# Fitting a minibinder to an mRNA interferase

How do you hold on to a protein surface that mixes greasy side chains with charges and bare backbone? Burying the greasy parts pays, but every polar group that loses its water needs a new partner. That is the problem posed by the strands, loops and helices of our site, on an mRNA interferase from unclassified Actinomycetota.

The target, possibly one domain of the protein: MGRRVTYLRGTIWGFAFEPGAAPKPALIVSNNARNQSRWPHVHVVRITTAPKQPRDTIVEIPAGEGATGRVMCDDLIPVPKAQLREQLGALSPNAMRRVDTALKLVLALG

Our starting minibinder, with three helices: NEEEEEEEDDSEEGRRRREERYDLVQQIVREELARRGRYDQDTSLYAYVMGNLPIRKKLSEEQLRNKVRELINKALANQ

Computed backbone of the complex, before any changes:
Amino acid sequence: MGRRVTYLRGTIWGFAFEPGAAPKPALIVSNNARNQSRWPHVHVVRITTAPKQPRDTIVEIPAGEGATGRVMCDDLIPVPKAQLREQLGALSPNAMRRVDTALKLVLALG
Amino acid sequence: NEEEEEEEDDSEEGRRRREERYDLVQQIVREELARRGRYDQDTSLYAYVMGNLPIRKKLSEEQLRNKVRELINKALANQ
Repeated sequence: MGRRVTYLRGTIWGFAFEPGAAPKPALIVSNNARNQSRWPHVHVVRITTAPKQPRDTIVEIPAGEGATGRVMCDDLIPVPKAQLREQLGALSPNAMRRVDTALKLVLALG
Repeated sequence: NEEEEEEEDDSEEGRRRREERYDLVQQIVREELARRGRYDQDTSLYAYVMGNLPIRKKLSEEQLRNKVRELINKALANQ
């Protein structure tokens, strides 16, 4: 609509991953050309505080780097921009580099 | 109550004020990054600062600049 919103890679938004569920943190990982285009979707991965067994596709977020918990990089999904709720924060450049590494692993990109 | 949130106003005037506020925030962030030789091509630093600013809070321009400086310094200290 006419609302000005800037979707940036590395920012965290509330999103209801199940119909009727409370919004949970979703980290935007798609590139900014797509995020700021007229296409109606971005790609996100979930951030969770639930304990997880260590895996190279799960990025633990250190204190002070933008969020509490871990990034589930193998849960990569497209979501409608219109369904992103409030902006909750953003991960630090250091945390995003580790997310980049995990995403390359998930997608076999070298 | 010292950091009151801006009430949502769906009118044309409310939309214009939010756009002007967002533009001001972008300008301040770009200025502070430029002073450090960092530009918005460093997209993860820019996103970190923009994504962690309390844009909905009623902060003065000086308070906003201080928050921006704090976020930049925090992000760079964690490298």

Every structure and outcome here is computed, so real binding may differ. We compare each mutant with the working design, the best one so far.

## A47E and Q79L

Binder Ala47, in helix 2, rests against target Leu8, while Gln79, at the binder's tip, grazes target Pro93 and Arg97. With both replacements, the binder is predicted to bind far more loosely. No reliable pose emerges. A charge beside leucine is a plausible culprit, but we cannot separate the two changes.

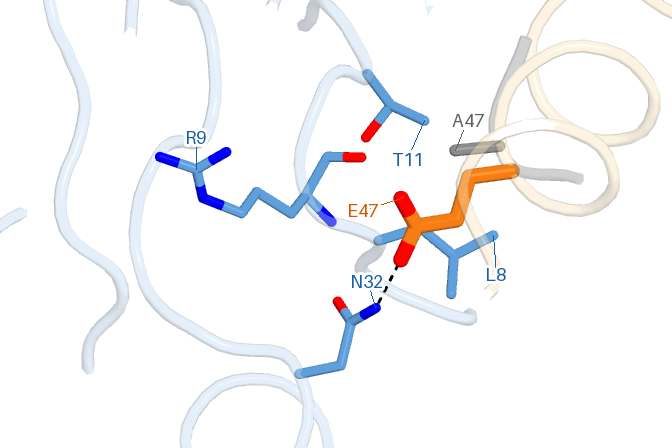
A47E near target Leu8, Arg9, Thr11 and Asn32; in the close-ups, old side chains are gray, new ones orange and target residues blue. In every panel, a dashed line is a polar contact in that particular model; a bond that most other predictions lack is treated as absent in the text.

## Q27R and Y48W

Binder Gln27, in helix 1, has no lasting contact. Tyr48, in helix 2, lies against target Leu91, Ser92 and Pro93. Our model suggests that this pair enhances recognition, and we carry both forward.

Trp48 keeps those neighbours and reaches target Glu65 and Ala90, while Arg27 stays uninvolved. Binder Ala75 also meets Pro93, although Asp23 loses its salt bridge to target Arg4, and Asn52 its hydrogen bond to the Ala90 backbone. The broader ring probably helps by covering more surface.

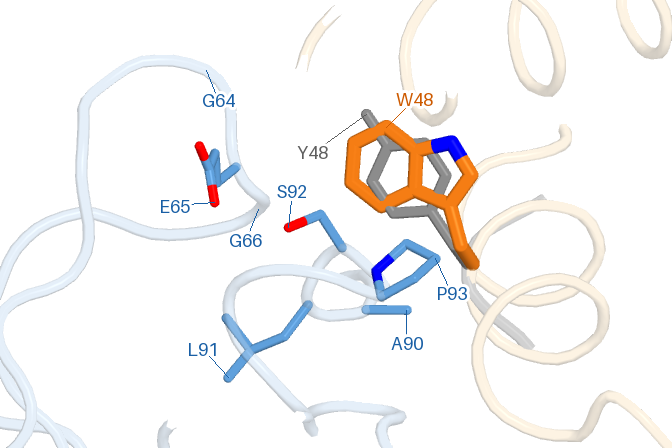
Y48W beside target Glu65 and Ala90 through Pro93.

## A47Y and A75P

Binder Ala47 touches target Leu8, and Ala75, in helix 3, touches target Pro93. These replacements yield a binder expected to grip far less firmly, with no dependable pose. Tyrosine may be too bulky, and proline may disrupt the helix; either could suffice.

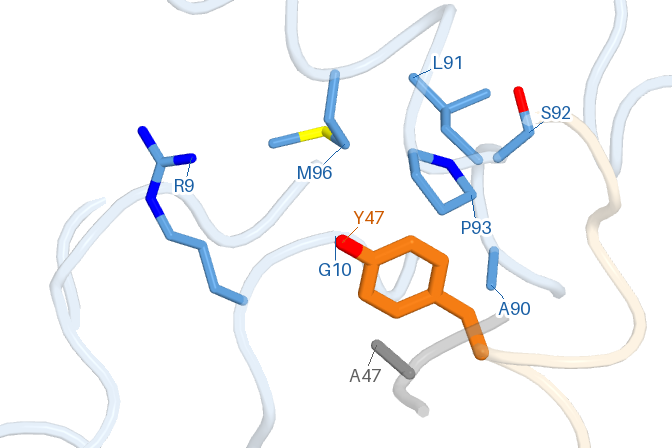
A47Y near target Arg9, Gly10, Leu91 and Pro93.

## A47E and Q79L, with Trp48 present

Binder Ala47 still sits on target Leu8, and Gln79 brushes Pro93 and Arg97. In this setting, the pair greatly weakens predicted binding. Again the model cannot place the binder, so tryptophan apparently offers no rescue.

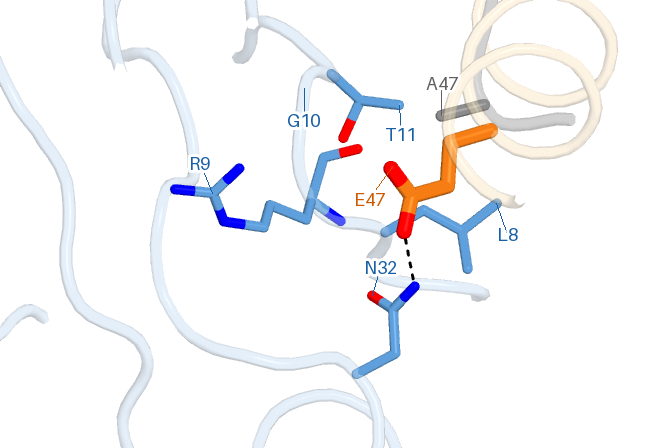
A47E near target Leu8 through Thr11 and Asn32.

## V29I and W48Y

Binder Val29, in helix 1, makes no regular contact, while Trp48 spans target Glu65 and Ala90 through Pro93. Once these replacements are adopted, the modelled binder holds more loosely, so we keep the working design.

Ile29 finds no partner. Tyr48 gives up Glu65 and Ala90, and binder Ala75 leaves Pro93, though Asn52 regains its hydrogen bond. Reduced coverage may explain the loss, but isoleucine could contribute.

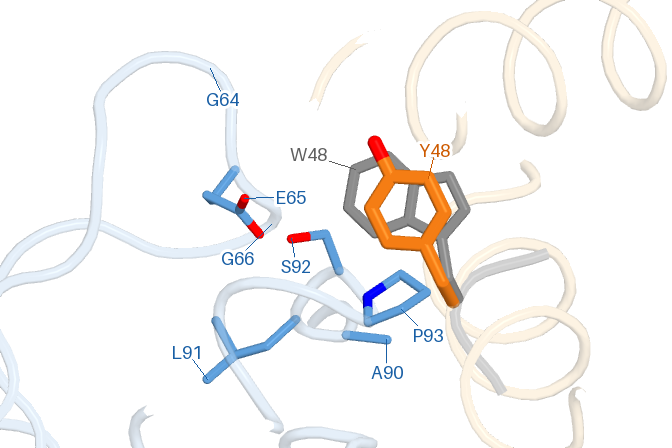
W48Y beside target Glu65 and Ala90 through Pro93.

## A47L and W48Y

Now we change two neighbours: binder Ala47, on target Leu8, and Trp48, on the patch around Leu91. Our model suggests that this severely hinders recognition, leaving no credible pose.

Leucine should suit a greasy neighbour chemically. Yet glutamate, tyrosine and leucine at position 47 all accompany the same collapse, so I suspect lack of room, although none is tested alone.

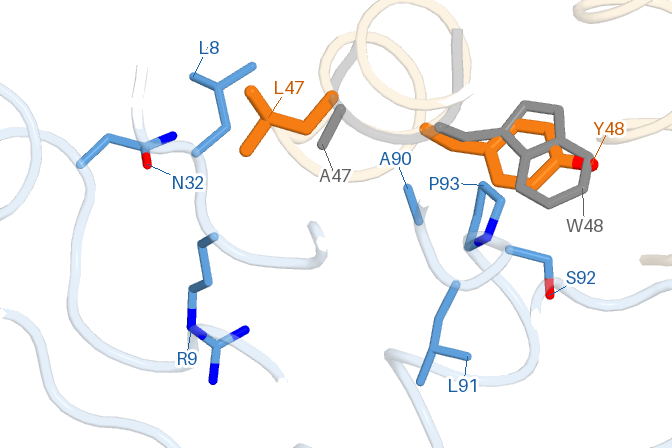
A47L and W48Y, laid onto the earlier pose, near target Leu8, Arg9 and Ala90 through Pro93.

## R18Y and T43S

Binder Arg18, in helix 1, has no steady partner, and loop residue Thr43 skims target Arg9 and Asn32. This mutant is predicted to grip more firmly and becomes the working design.

Tyr18 packs against target Arg3 and Arg4, while Ser43 withdraws. Binder Asp42 gains a hydrogen bond to Asn32, Lys74 gains one to the Gly64 backbone, and Ser44 meets Met96. A ring plausibly suits these arginines better than another positive charge, though serine may share the credit.

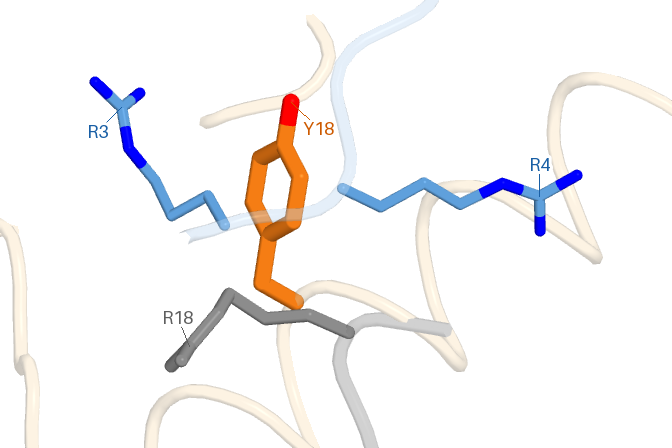
R18Y beside target Arg3 and Arg4.

## E12P and M50L

Binder Glu12, in helix 1, lacks a stable contact; Met50, in helix 2, leans on target Leu8. Together, these replacements strengthen computed binding, and both stay.

Pro12 remains unengaged, while Leu50 hydrogen-bonds through its backbone to target Gln87. Binder Arg15 bonds to the Arg85 backbone, despite their like charges, and binder Glu8 approaches target Glu86. Binder Tyr22 loses a hydrogen bond to Thr6, and Ser44 and Leu45 leave Met96 and Pro93. The binder may simply seat better overall.

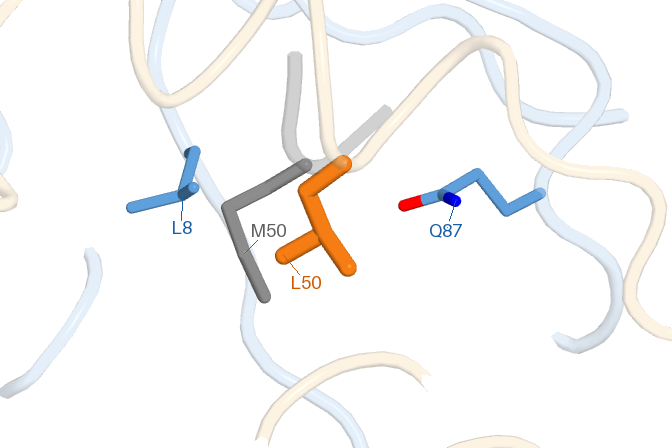
M50L near target Leu8 and Gln87.

## V68A

Binder Val68, in helix 3, stays clear of the target. With this replacement alone, the binder is expected to bind more tightly, so we adopt it. Ala68 is also out of reach, but binder Tyr22 now meets target Trp13. Perhaps the helices settle differently; the contacts give no direct explanation.

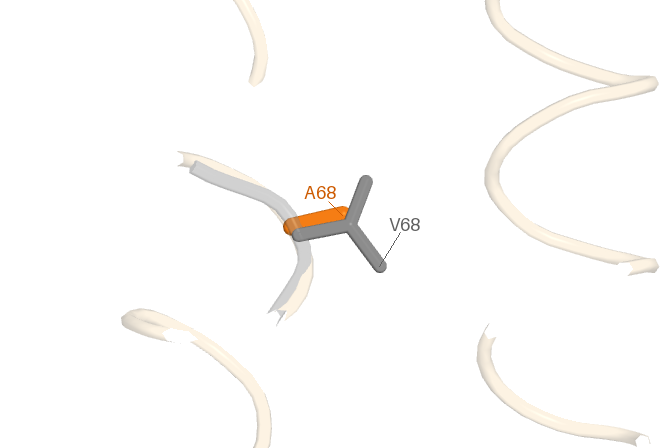
V68A, with no target residue close enough to draw.

## W48Y and N73D

Binder Trp48 covers target Glu65 and Ala90 through Pro93, while Asn73, in helix 3, has no consistent partner. Our model suggests that this pair hardly affects recognition, and the working design stands. Tyr48 again releases Glu65 and Ala90, and Asp73 adds no contact. Tryptophan's extra reach seems dispensable here.

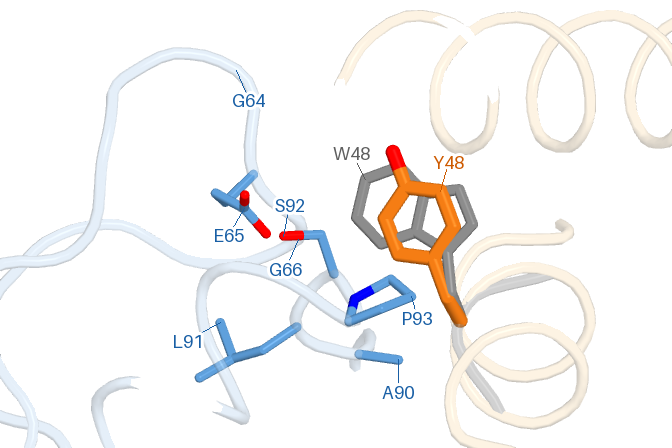
W48Y beside target Glu65 and Ala90 through Pro93.

## D42N

Binder Asp42, in a loop, lies against target Asn32, bonds to it through the backbone and also hydrogen-bonds to Gln36. D42N yields a binder predicted to grip about as firmly, and we retain aspartate. Asn42 merely brushes Asn32, so those exposed bonds probably offer little advantage over bonds to water.

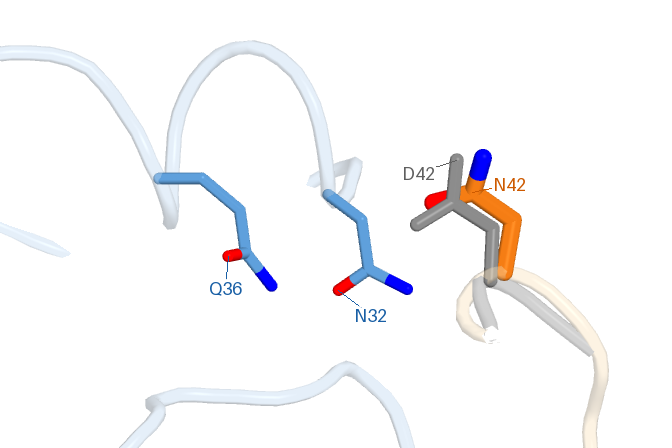
D42N beside target Asn32 and Gln36.

## W48Y and L64R

Binder Trp48 occupies its patch between target Glu65 and Pro93; binder Leu64, in helix 3, has no lasting contact. These replacements leave modelled binding roughly as it is, and we keep neither. Arg64 finds no partner, while Tyr48 retains Leu91 through Pro93, apparently enough in this setting.

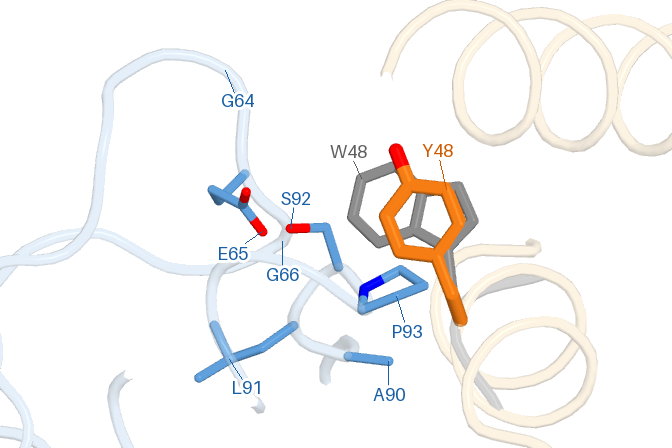
W48Y near target Gly64 through Gly66 and Ala90 through Pro93.

## Q41T and W48Y

Binder Gln41, in a loop, just reaches target Leu8, and Trp48 has its usual five neighbours. Once both are replaced, the binder is predicted to bind far more loosely.

The pose shifts. Thr41 loses touch, Tyr48 keeps only Leu91 through Pro93, and binder Arg15 leaves target Arg85. Binder Glu32 now meets Pro93 and forms a salt bridge with Arg97, which also has binder Arg35 nearby. Since Tyr48 is tolerated in the two other recent mutants, suspicion falls on threonine or the combination, perhaps through altered loop shape.

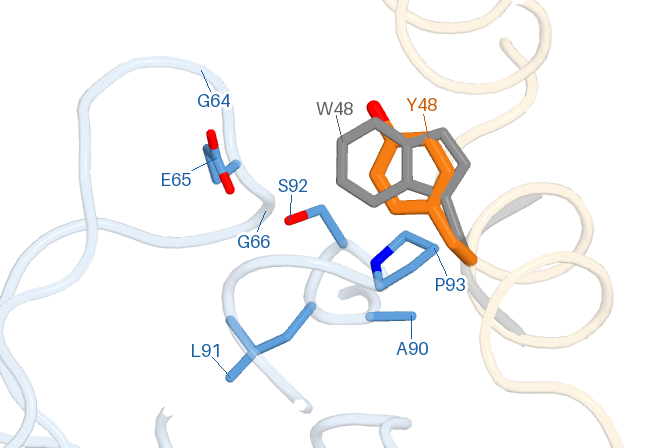
W48Y beside target Glu65 and Ala90 through Pro93.

## Y22S

Binder Tyr22, in helix 1, nestles among target Val5, Thr6, Trp13 and Gln87, hydrogen-bonding to Gln87 and the Thr6 backbone. Our model suggests that Y22S hinders recognition, so tyrosine stays.

Ser22 only grazes Thr6. Binder Arg15 abandons Arg85 and joins Tyr18 on target Arg3, while Leu45 returns to Pro93. Serine keeps a hydroxyl, but presumably lacks the ring needed to fill the space and deliver it.

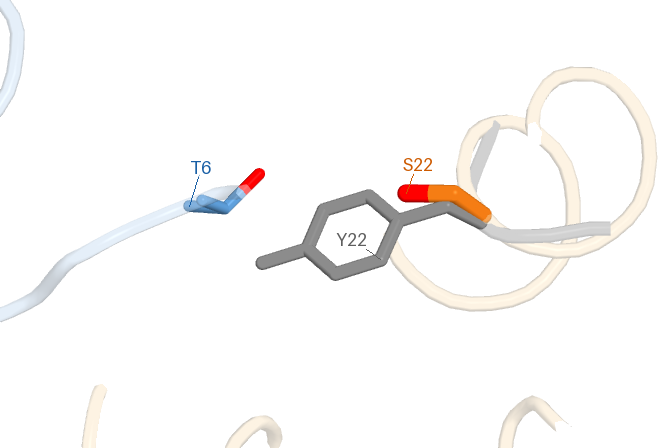
Y22S near target Thr6, with the old binder laid onto the new pose.

## E20A and R30T

Neither binder Glu20 nor Arg30, both in helix 1, steadily touches the target. This mutant is expected to grip about as firmly, and we pass over it. The new residues make no contacts either, which probably explains the indifference, although binder Tyr22 slips off target Trp13.

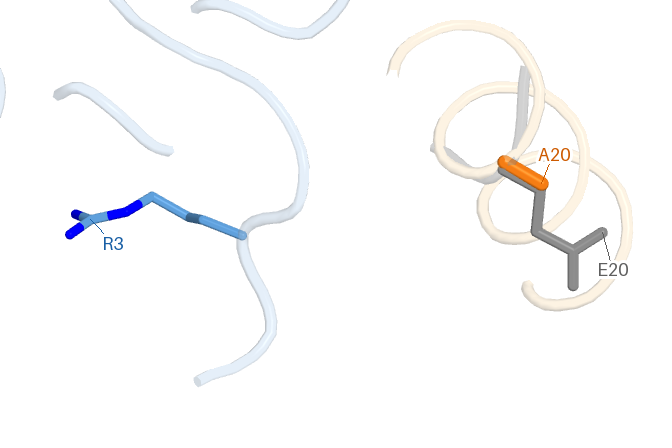
E20A near target Arg3.

## E8K and R56Y

Two binder loop residues face target Glu86: Glu8 brings a like charge close, and Arg56 forms a salt bridge. Replacing both weakens predicted binding, so neither is kept.

Lys8 does form a salt bridge with Glu86, but Tyr56 loses contact. Binder Arg15 also leaves Arg85, and Tyr18 leaves Val5. The new ion pair seems unable to repay those losses.

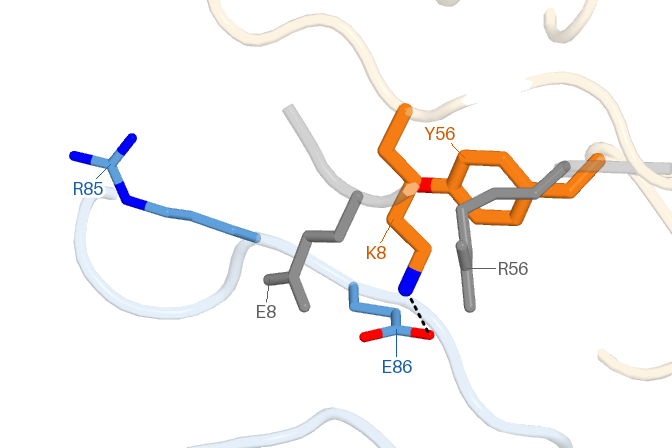
E8K and R56Y near target Arg85 and Glu86.

## What this target wants

The best design carries E12P, R18Y, Q27R, T43S, Y48W, M50L and V68A. Its interface is confidently modelled, and it is predicted to bind far better than the start.

Its sequence: NEEEEEEEDDSPEGRRRYEERYDLVQRIVREELARRGRYDQDSSLYAWVLGNLPIRKKLSEEQLRNKARELINKALANQ

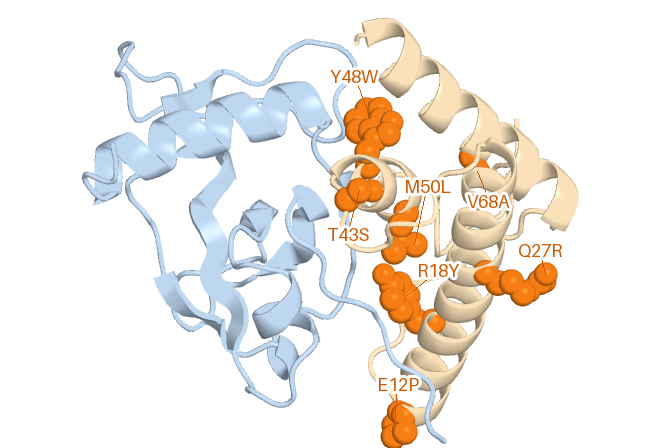
The whole final complex, with the target pale blue, the binder pale orange and side chains that differ from the start as orange spheres.

The predictions favor aromatic rings on binder helix 1. Tyr22 has the clearest support, combining packing with hydrogen bonds around target Thr6 and Gln87. Tyr18 ends up against target Val5 and Glu86, bonding to the Gln87 backbone.

On helix 2, they favor a small Ala47 against target Leu8 and an aromatic residue at 48 over Leu91 through Pro93; tryptophan is safer, though tyrosine sometimes serves. Binder Leu50, Gly51 and Asn52 add hydrogen bonds along target Gln87, Gly89 and Ala90. At the edge, keep binder Arg15 on the Arg85 backbone and Arg56 paired with Glu86, and away from the interface, prefer Ala68 to valine.

Above all, the predictions argue against enlarging position 47 or shrinking Tyr22. They also counsel caution with Q41T, and with trading an established salt bridge for a new one.